Nanobody variants against a methylated-DNA methyltransferase domain

The surface covered by the binder was a patch of helices and neighbouring loops, where positively charged side chains lay among aromatic and aliphatic ones. It belonged to a methylated-DNA-[protein]-cysteine S-methyltransferase DNA binding domain-containing protein from Bacillales. The binder was a nanobody of 122 residues, with three binding loops, CDR1 to CDR3. Nothing was measured at the bench, and all structures and effects on binding were computed.

Target sequence: MTPFTERVIQLIQNIPEGKVATYGQIASLAGSPRAARQVVRILHSMSKKYQLPWHRVINAQGKIGLKDEQSYYEQLMRLEAEGIAFGQHDWIDLEIFQWKTDKDRC

Starting nanobody: QVQLVESGGGLVQPGGSLRLSCAASGFTVSKYLMTWVRQAPGKGPEWIADIFPWGHIDRDDSTKGRFTISRDNAKNTLYLQMTSLKPEDTALYYCTADDMGFPNGGGDDEYRGPGTQVTVSS

Structure prediction before any mutation:
Amino acid sequence: MTPFTERVIQLIQNIPEGKVATYGQIASLAGSPRAARQVVRILHSMSKKYQLPWHRVINAQGKIGLKDEQSYYEQLMRLEAEGIAFGQHDWIDLEIFQWKTDKDRC
Amino acid sequence: QVQLVESGGGLVQPGGSLRLSCAASGFTVSKYLMTWVRQAPGKGPEWIADIFPWGHIDRDDSTKGRFTISRDNAKNTLYLQMTSLKPEDTALYYCTADDMGFPNGGGDDEYRGPGTQVTVSS
């Protein structure tokens, strides 16, 4: 397992309940801001093994990024149960719900 | 079922331009994470650019000003517009598609085309 993969897993595990992070935010915090596709691949391969809160990772437009209808509604339901408020067309207001890390505050 | 077929490669002189196409069947390109990769003989694969379903684009810095990724949803096709081509751009160019499926689905969900050869030579 590469150091980048280890950092991505740790970052995703630390997303607080009731907050979300974007694929690009996770990639940037893990040290490779252009590697958002690698975050997607890690979610594919590692979510079950590490019991990752994959539902807390969304796209930069504040939308659920999954194409599969079953997975889409599961993510929506998990986020709603955690207190995420959805607007029109299932939009999530990132100014309210995006995880604000210590790096972002400094 | 899922199939990717690249075309548009060929022999081109330095400074020339090419547009590569990646025709997709069995899925909708606008719903997949689409990527262009190249591989020169004796080298490992080199990521060029990707486009997410929601339109976000990441590009490698070394080709950023010369190569542009795009897609045409009506034709279900991914493109790589290449300009100011150099001999070091000589490689097999191929596209990949990641279905961004359910994270607990398991297995390898990345699809790859056979590629189209680009040769930049005087």

Residues were numbered sequentially along each chain, and both chains happened to have a Trp54. Each round mutated the running best, which at first was the starting nanobody.

Round 1 tried Trp54Asp+Pro103Phe, and the variant ranked worse. The binder's Trp54, in CDR2, had rested against target Tyr23, Asn59 and Gly65 and made a backbone hydrogen bond to Gln61. Pro103, in CDR3, had leaned on the target's own Trp54. The variant could not be placed reliably on the target, and the effects of removing one aromatic ring and adding another could not be separated.

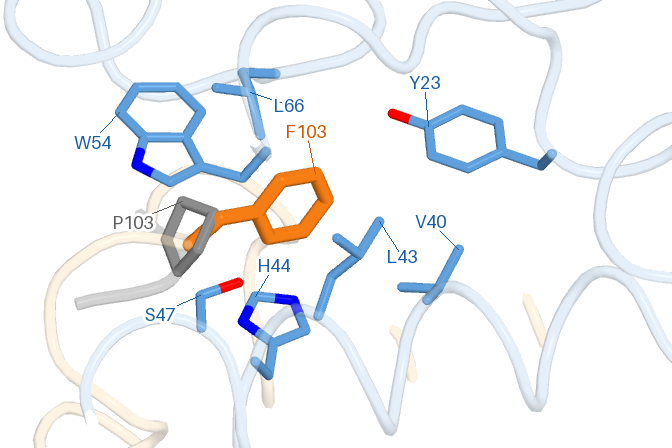
Pro103Phe, with the old side chain in gray, the new one in orange, and target residues including Leu43, His44 and Trp54 in blue. The close-ups each come from a single predicted structure, whose polar contacts are dashed; some don't hold up in repeat predictions, and the text doesn't count them.

In round 2, the predicted effect of Arg59Phe+Asp98Glu was negative. Arg59 in CDR2 had only grazed target Arg34, while Asp98 in CDR3 had hydrogen-bonded to target His44. Glutamate keeps the charge but carries it farther out, which might have spoiled that bond. With no dependable complex, the phenylalanine remained just as possible a cause.

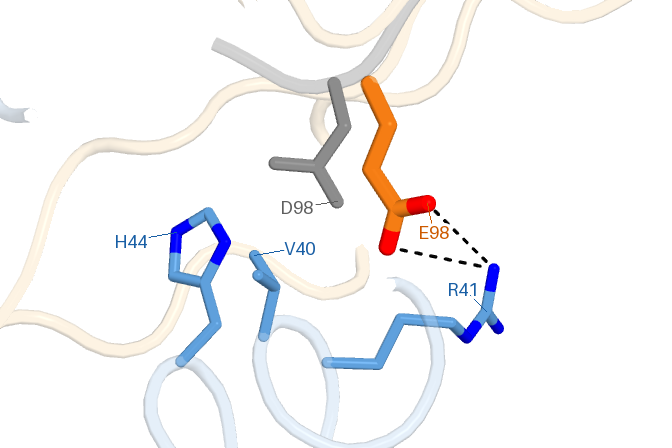
Asp98Glu beside target Val40, Arg41 and His44.

Round 3 made Asp50Glu alone, and the modelled interaction got weaker. This CDR2 aspartate had lain against target Arg37 and formed a salt bridge with it. The glutamate's position was uncertain, but since the charge was unchanged, its extra length probably fitted poorly.

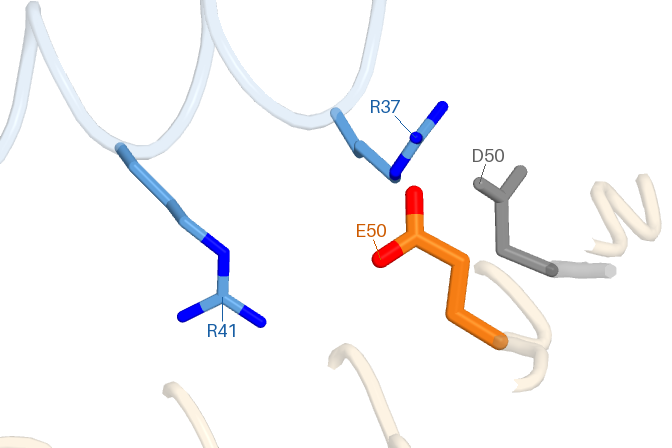
Asp50Glu with target Arg37 and Arg41.

Asn104Glu, in round 4, was predicted to diminish binding. The CDR3 asparagine had been in faint contact with target Lys48. An acid near a lysine might have been expected to form a salt bridge, but no trustworthy arrangement emerged, and the contacts left the result unexplained.

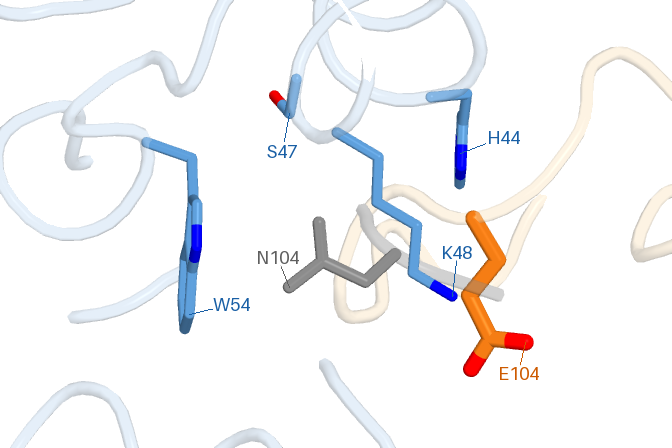
Asn104Glu near target His44, Ser47, Lys48 and Trp54.

Round 5 introduced Lys31Ser+Gly101Ser, which ranked far better and became the running best. Position 31, in CDR1, brushed target Lys67 both before and after, so the serine may have relieved repulsion between the lysines. In CDR3, Ser101 kept the glycine's light contact with target His44 and also approached Asp68 and Ser71. Elsewhere, binder Thr35 met target Arg37 with a hydrogen bond, and binder Asp98 gained a salt bridge to target Arg41. Arg37 lost its contact with binder Trp47 and its salt bridge to binder Asp50. Neither serine could be credited alone.

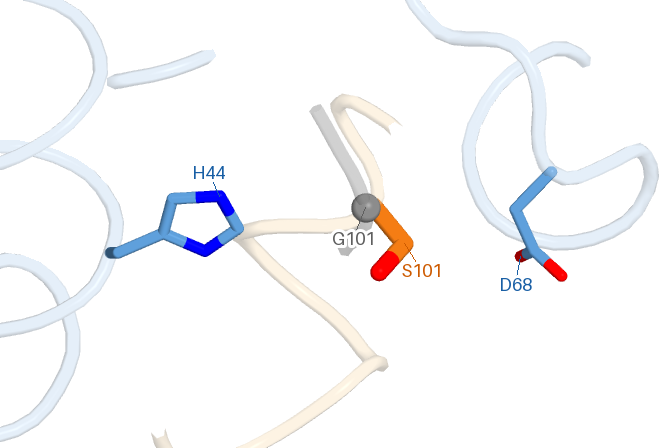
Gly101Ser with target His44 and Asp68.

With Trp54Asp+Asn104Asp in round 6, the predicted effect was strongly negative. In the running best, the binder's Trp54 covered target Tyr23, Asn59, Gln61 and Gly65, and Asn104 now hydrogen-bonded to target Ser71 and Glu74. The variant gave no reliable complex. Plausibly it suffered from losing the ring, from putting an acid beside Glu74, or from both.

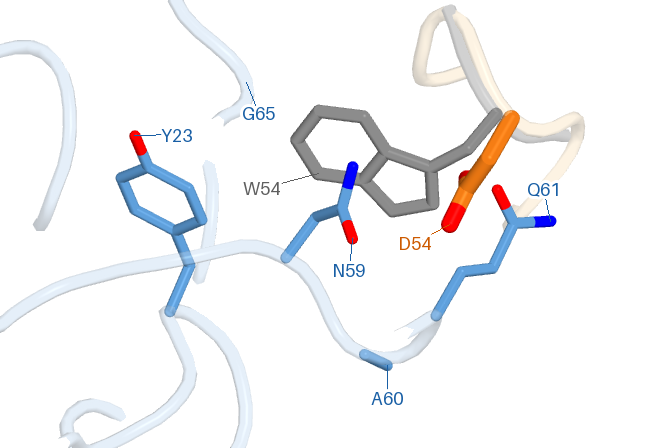
Trp54Asp, superimposed on the earlier design's pose, with target Tyr23, Asn59, Gln61 and Gly65.

Round 7 tested Leu33Trp, which was predicted to be very harmful. The CDR1 leucine had nestled against Arg37 and Val40 on a target helix. No convincing placement was found for the variant, suggesting that a space suited to leucine could not take a large, rigid ring.

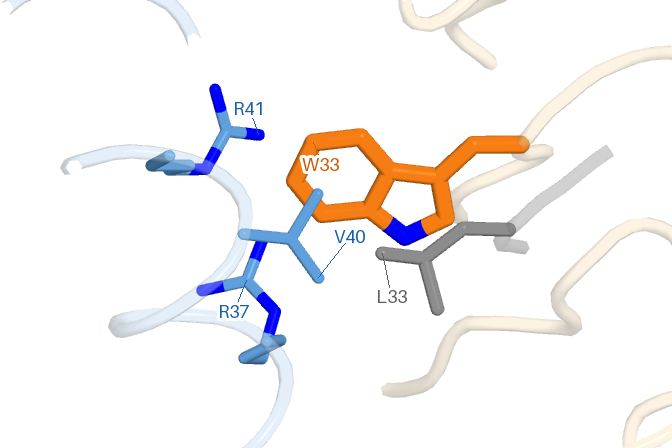
Leu33Trp next to target Arg37, Val40 and Arg41.

In round 8, Phe102Leu+Pro103Phe made the modelled interaction much weaker. Phe102 in CDR3 had sat among target Tyr23, Leu43, His44, Trp54 and Leu66, with Pro103 alongside against target Trp54, Leu66 and Ser71. The new contacts could not be established. Leucine may have underfilled this largely hydrophobic site, or the loop may have needed proline's stiffness.

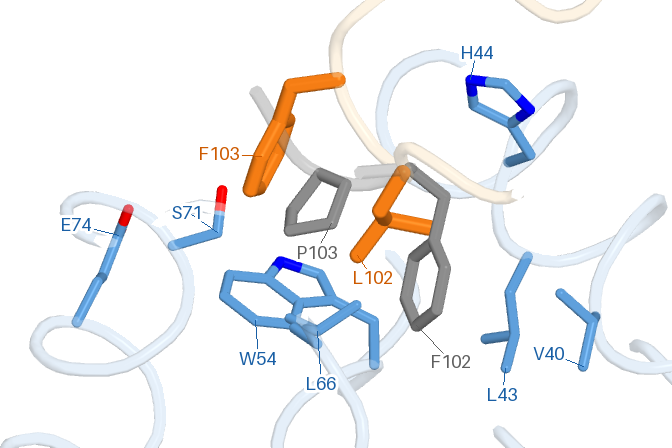
Phe102Leu+Pro103Phe among target residues including Leu43, His44, Trp54 and Leu66.

Round 9 combined Trp54Asp+Asp98Ile and ranked far worse. Along with the binder's Trp54 ring, it removed the acid that had formed a salt bridge with target Arg41 and a hydrogen bond with His44. Without a credible complex or a separate test, little could be said about isoleucine at position 98.

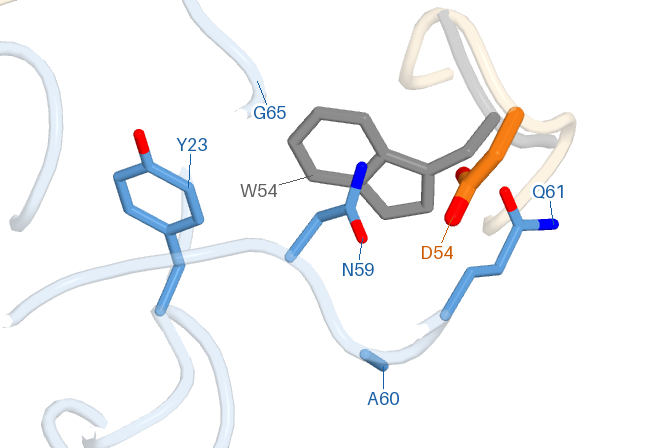
Trp54Asp, overlaid on the earlier design's pose, near target Tyr23, Asn59, Gln61 and Gly65.

Asp98Leu, in round 10, was predicted to boost binding and was carried forward. Leucine gave up the aspartate's polar bonds and instead lay against target Val40, Arg41 and His44. Binder Asp50 regained its salt bridge to target Arg37, and binder Met100 formed a main-chain hydrogen bond with the backbone of target Lys67. Binder Phe52, Met100 and Glu110 lost packing against target Val40, Tyr23 and Arg41, respectively. The valine, the histidine ring and the arginine's aliphatic stem apparently offered enough nonpolar surface to favor leucine over an acid.

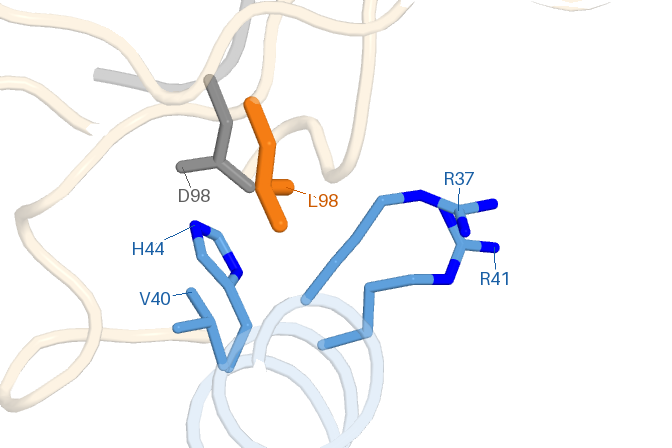
Asp98Leu with target Arg37, Val40, Arg41 and His44.

Round 11 made Trp54Asp by itself, and the modelled interaction became far weaker. The aspartate hydrogen-bonded to target Asn59, but the tryptophan's broad contact with Tyr23, Asn59, Gln61 and Gly65 was gone, as was the backbone bond to Gln61. Binder Phe52 and Asp58 also lost their packing against target Ala36 and Arg34, and Met100 lost its bond to target Lys67. A small polar group seemed a poor substitute for a wide ring on this loop.

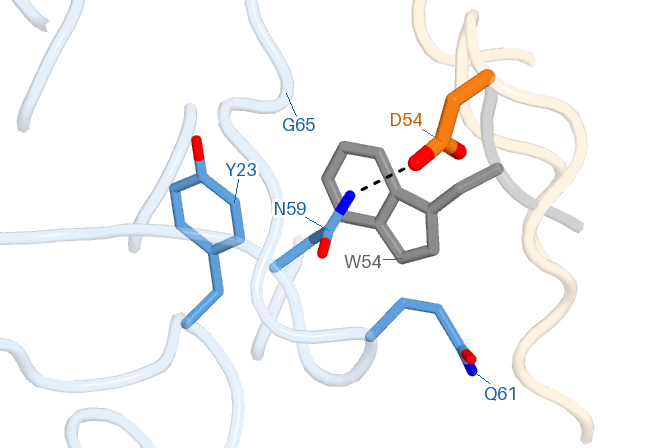
Trp54Asp beside target Tyr23, Asn59, Gln61 and Gly65.

For Arg59Trp+Asp109His in round 12, the predicted effect was positive, and both mutations joined the running best. Trp59 made a backbone hydrogen bond to target Arg34, which the arginine had only skimmed. His109, in CDR3, settled against target His44, where the aspartate had made marginal contact. Removing a positive charge near Arg34 and adding a ring beside His44 were both plausible contributions.

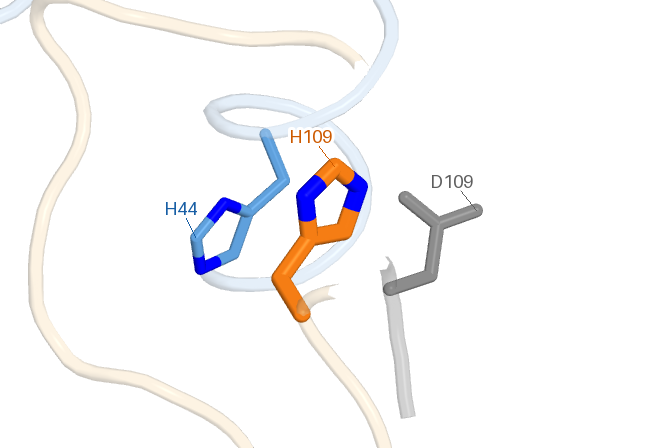
Asp109His with target His44.

Round 13 tried Trp54Tyr+Pro103Phe, which was predicted to diminish binding sharply. Tyrosine kept the backbone bond to target Gln61 and touched Asn59 and Gln61, but no longer covered Tyr23 or Gly65. Phe103 spread from target Trp54 onto Val40, Leu43, His44 and Leu66, while binder Phe102 lost Leu66. Met100 regained target Tyr23 but lost its bond to Lys67. The smaller ring at 54 or competition between the adjacent phenylalanines may have outweighed the added contacts.

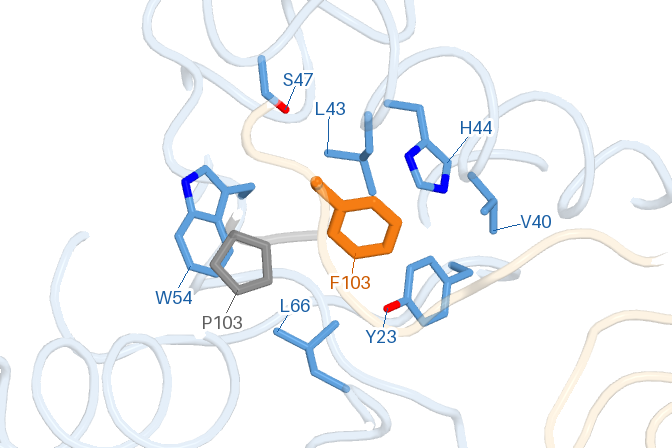
Pro103Phe, with the old binder superimposed on the new pose, among target Val40, Leu43, His44, Trp54 and Leu66.

Leu33Tyr+Pro53Asp ranked far worse in round 14. Leu33 had rested on target Arg37 and Val40, and Pro53, in CDR2, on target Lys67. How the variant would sit was unclear. The result agreed with round 7 in suggesting little room for an aromatic ring at 33, although losing the proline could also have unsettled CDR2.

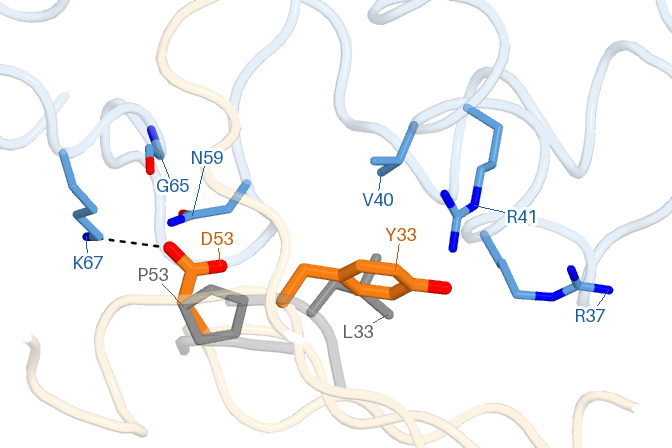
Leu33Tyr+Pro53Asp near target residues including Arg37, Val40 and Lys67.

Round 15 applied Trp54Asp to the updated running best, and it was predicted to be very harmful. This time the aspartate lay against target Gln61, without the backbone bond or the tryptophan's contacts with Tyr23, Asn59 and Gly65. Binder Met100 gained target Tyr23 and again lost its bond to Lys67. The mutations from round 12 had evidently not made the ring dispensable.

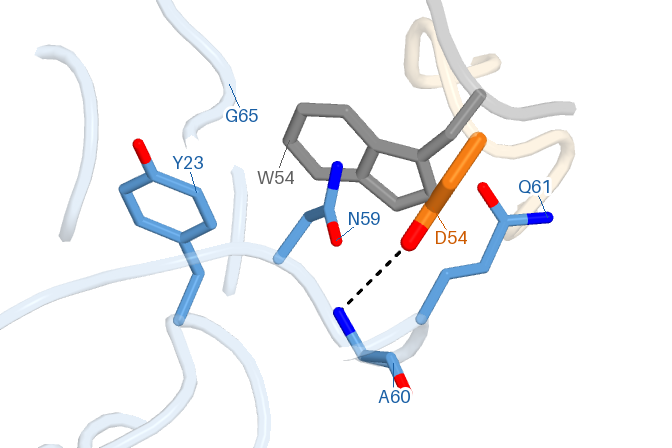
Trp54Asp with target Tyr23, Asn59, Ala60, Gln61 and Gly65.

In round 16, Phe52Lys had a strongly negative predicted effect. The CDR2 phenylalanine had covered target Ala36, next to Arg37. The variant could not be positioned with any certainty, but a flexible, positive side chain was probably ill suited to a small nonpolar spot bordered by arginine.

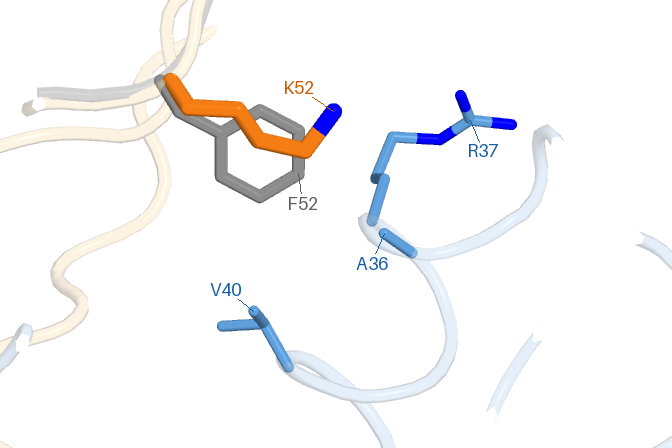
Phe52Lys, overlaid on the earlier design's pose, with target Ala36, Arg37 and Val40.

Round 17 introduced Ser30Tyr+Asp58Gly, and the modelled interaction weakened. Position 30, in CDR1, made no lasting contact as either residue. Asp58, in CDR2, had lain against target Arg34, and glycine lost that contact. Binder Phe52 gained target Val40 as Phe102 lost it, and Met100 gained target Leu66. Removing an acid beside an arginine was a reasonable explanation, though the tyrosine could not be excluded.

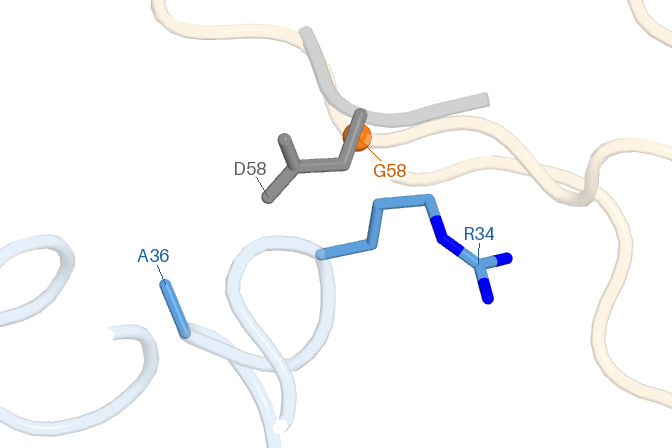
Asp58Gly near target Arg34 and Ala36.

Asp99Glu+Asp108Gln, in round 18, was predicted to be helpful and became the running best. Both positions lay in CDR3. Glu99 kept the aspartate's backbone hydrogen bond to target His44, position 108 had no persistent partner before or after, and binder Ser101 lost its packing against target Asp68. These contacts did not explain the gain.

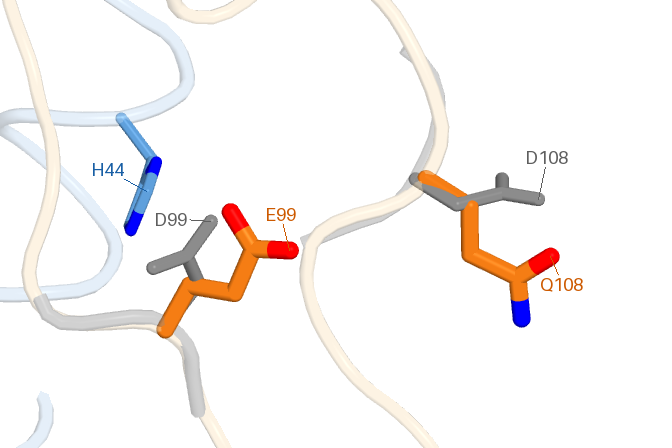
Asp99Glu+Asp108Gln with target His44.

Round 19 tested Pro103Phe+His109Asp, which ranked worse. Phe103 kept target Trp54 and reached Gln70, Ser71 and Glu74, while Asp109 retained only a trace of the histidine's contact with target His44. Binder Glu99 lost its bond to His44 and came near the like-charged target Asp68. Met100 lost its bond to target Lys67, and the binder's Trp54 its packing on Gln61. New contacts from binder Phe52 to target Val40 and from Ser101 to target Ser71 apparently did not compensate. Either mutation could have been responsible.

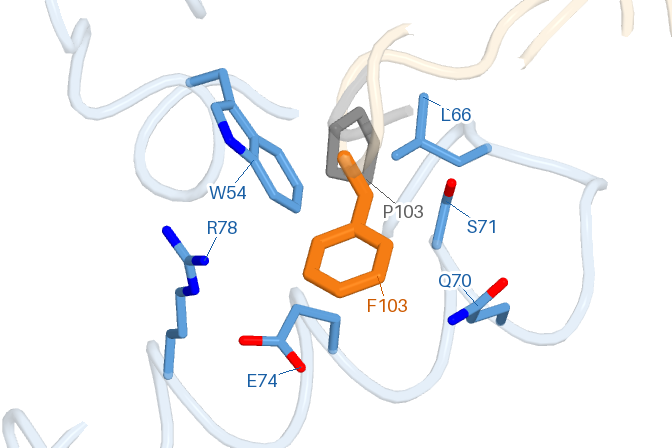
Pro103Phe among target residues including Trp54, Gln70, Ser71 and Glu74.

The best design overall came from round 18. It carried Lys31Ser+Arg59Trp+Asp98Leu+Asp99Glu+Gly101Ser+Asp108Gln+Asp109His, ranked far better than the start, and had a confidently predicted interface.

Final nanobody: QVQLVESGGGLVQPGGSLRLSCAASGFTVSSYLMTWVRQAPGKGPEWIADIFPWGHIDWDDSTKGRFTISRDNAKNTLYLQMTSLKPEDTALYYCTALEMSFPNGGGQHEYRGPGTQVTVSS

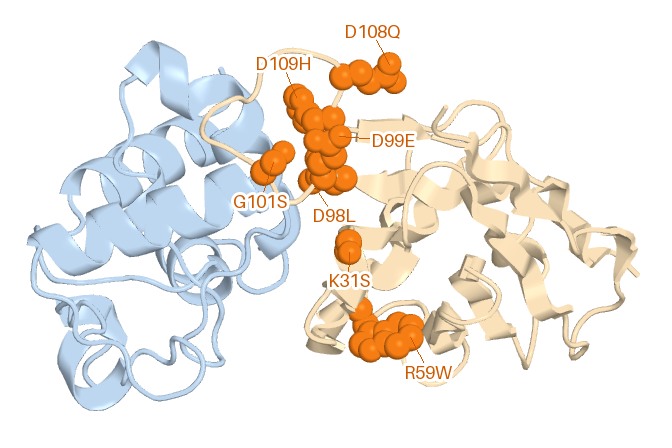
The whole final complex, with the target in pale blue, the binder in pale orange, and side chains that differ from the start as orange spheres.

Taken together, the predictions favored nonpolar side chains at the heart of the interface. The clearest preference was for tryptophan at binder position 54, across target Tyr23, Asn59, Gln61 and Gly65. Single mutations also supported leucines at 33 and 98 around target Val40, and phenylalanine at 52 over target Ala36. In CDR3, Met100 and Phe102 covered target Val40 and Leu66, with Pro103 on the target's Trp54. Acids met the target's arginines: Asp50 at Arg37, Asp58 and Asp61 at Arg34, and Glu110 at Arg41. Ser31 with Ser101, Trp59 with His109, and Glu99 with Gln108 were favored, but were tested only as pairs.

The predictions argued against aspartate at binder position 54, bulky rings at 33, lysine at 52, and glutamate at 50 or 104. Every variant with phenylalanine at 103 also ranked worse, even when it gained contacts, though it always came with another mutation.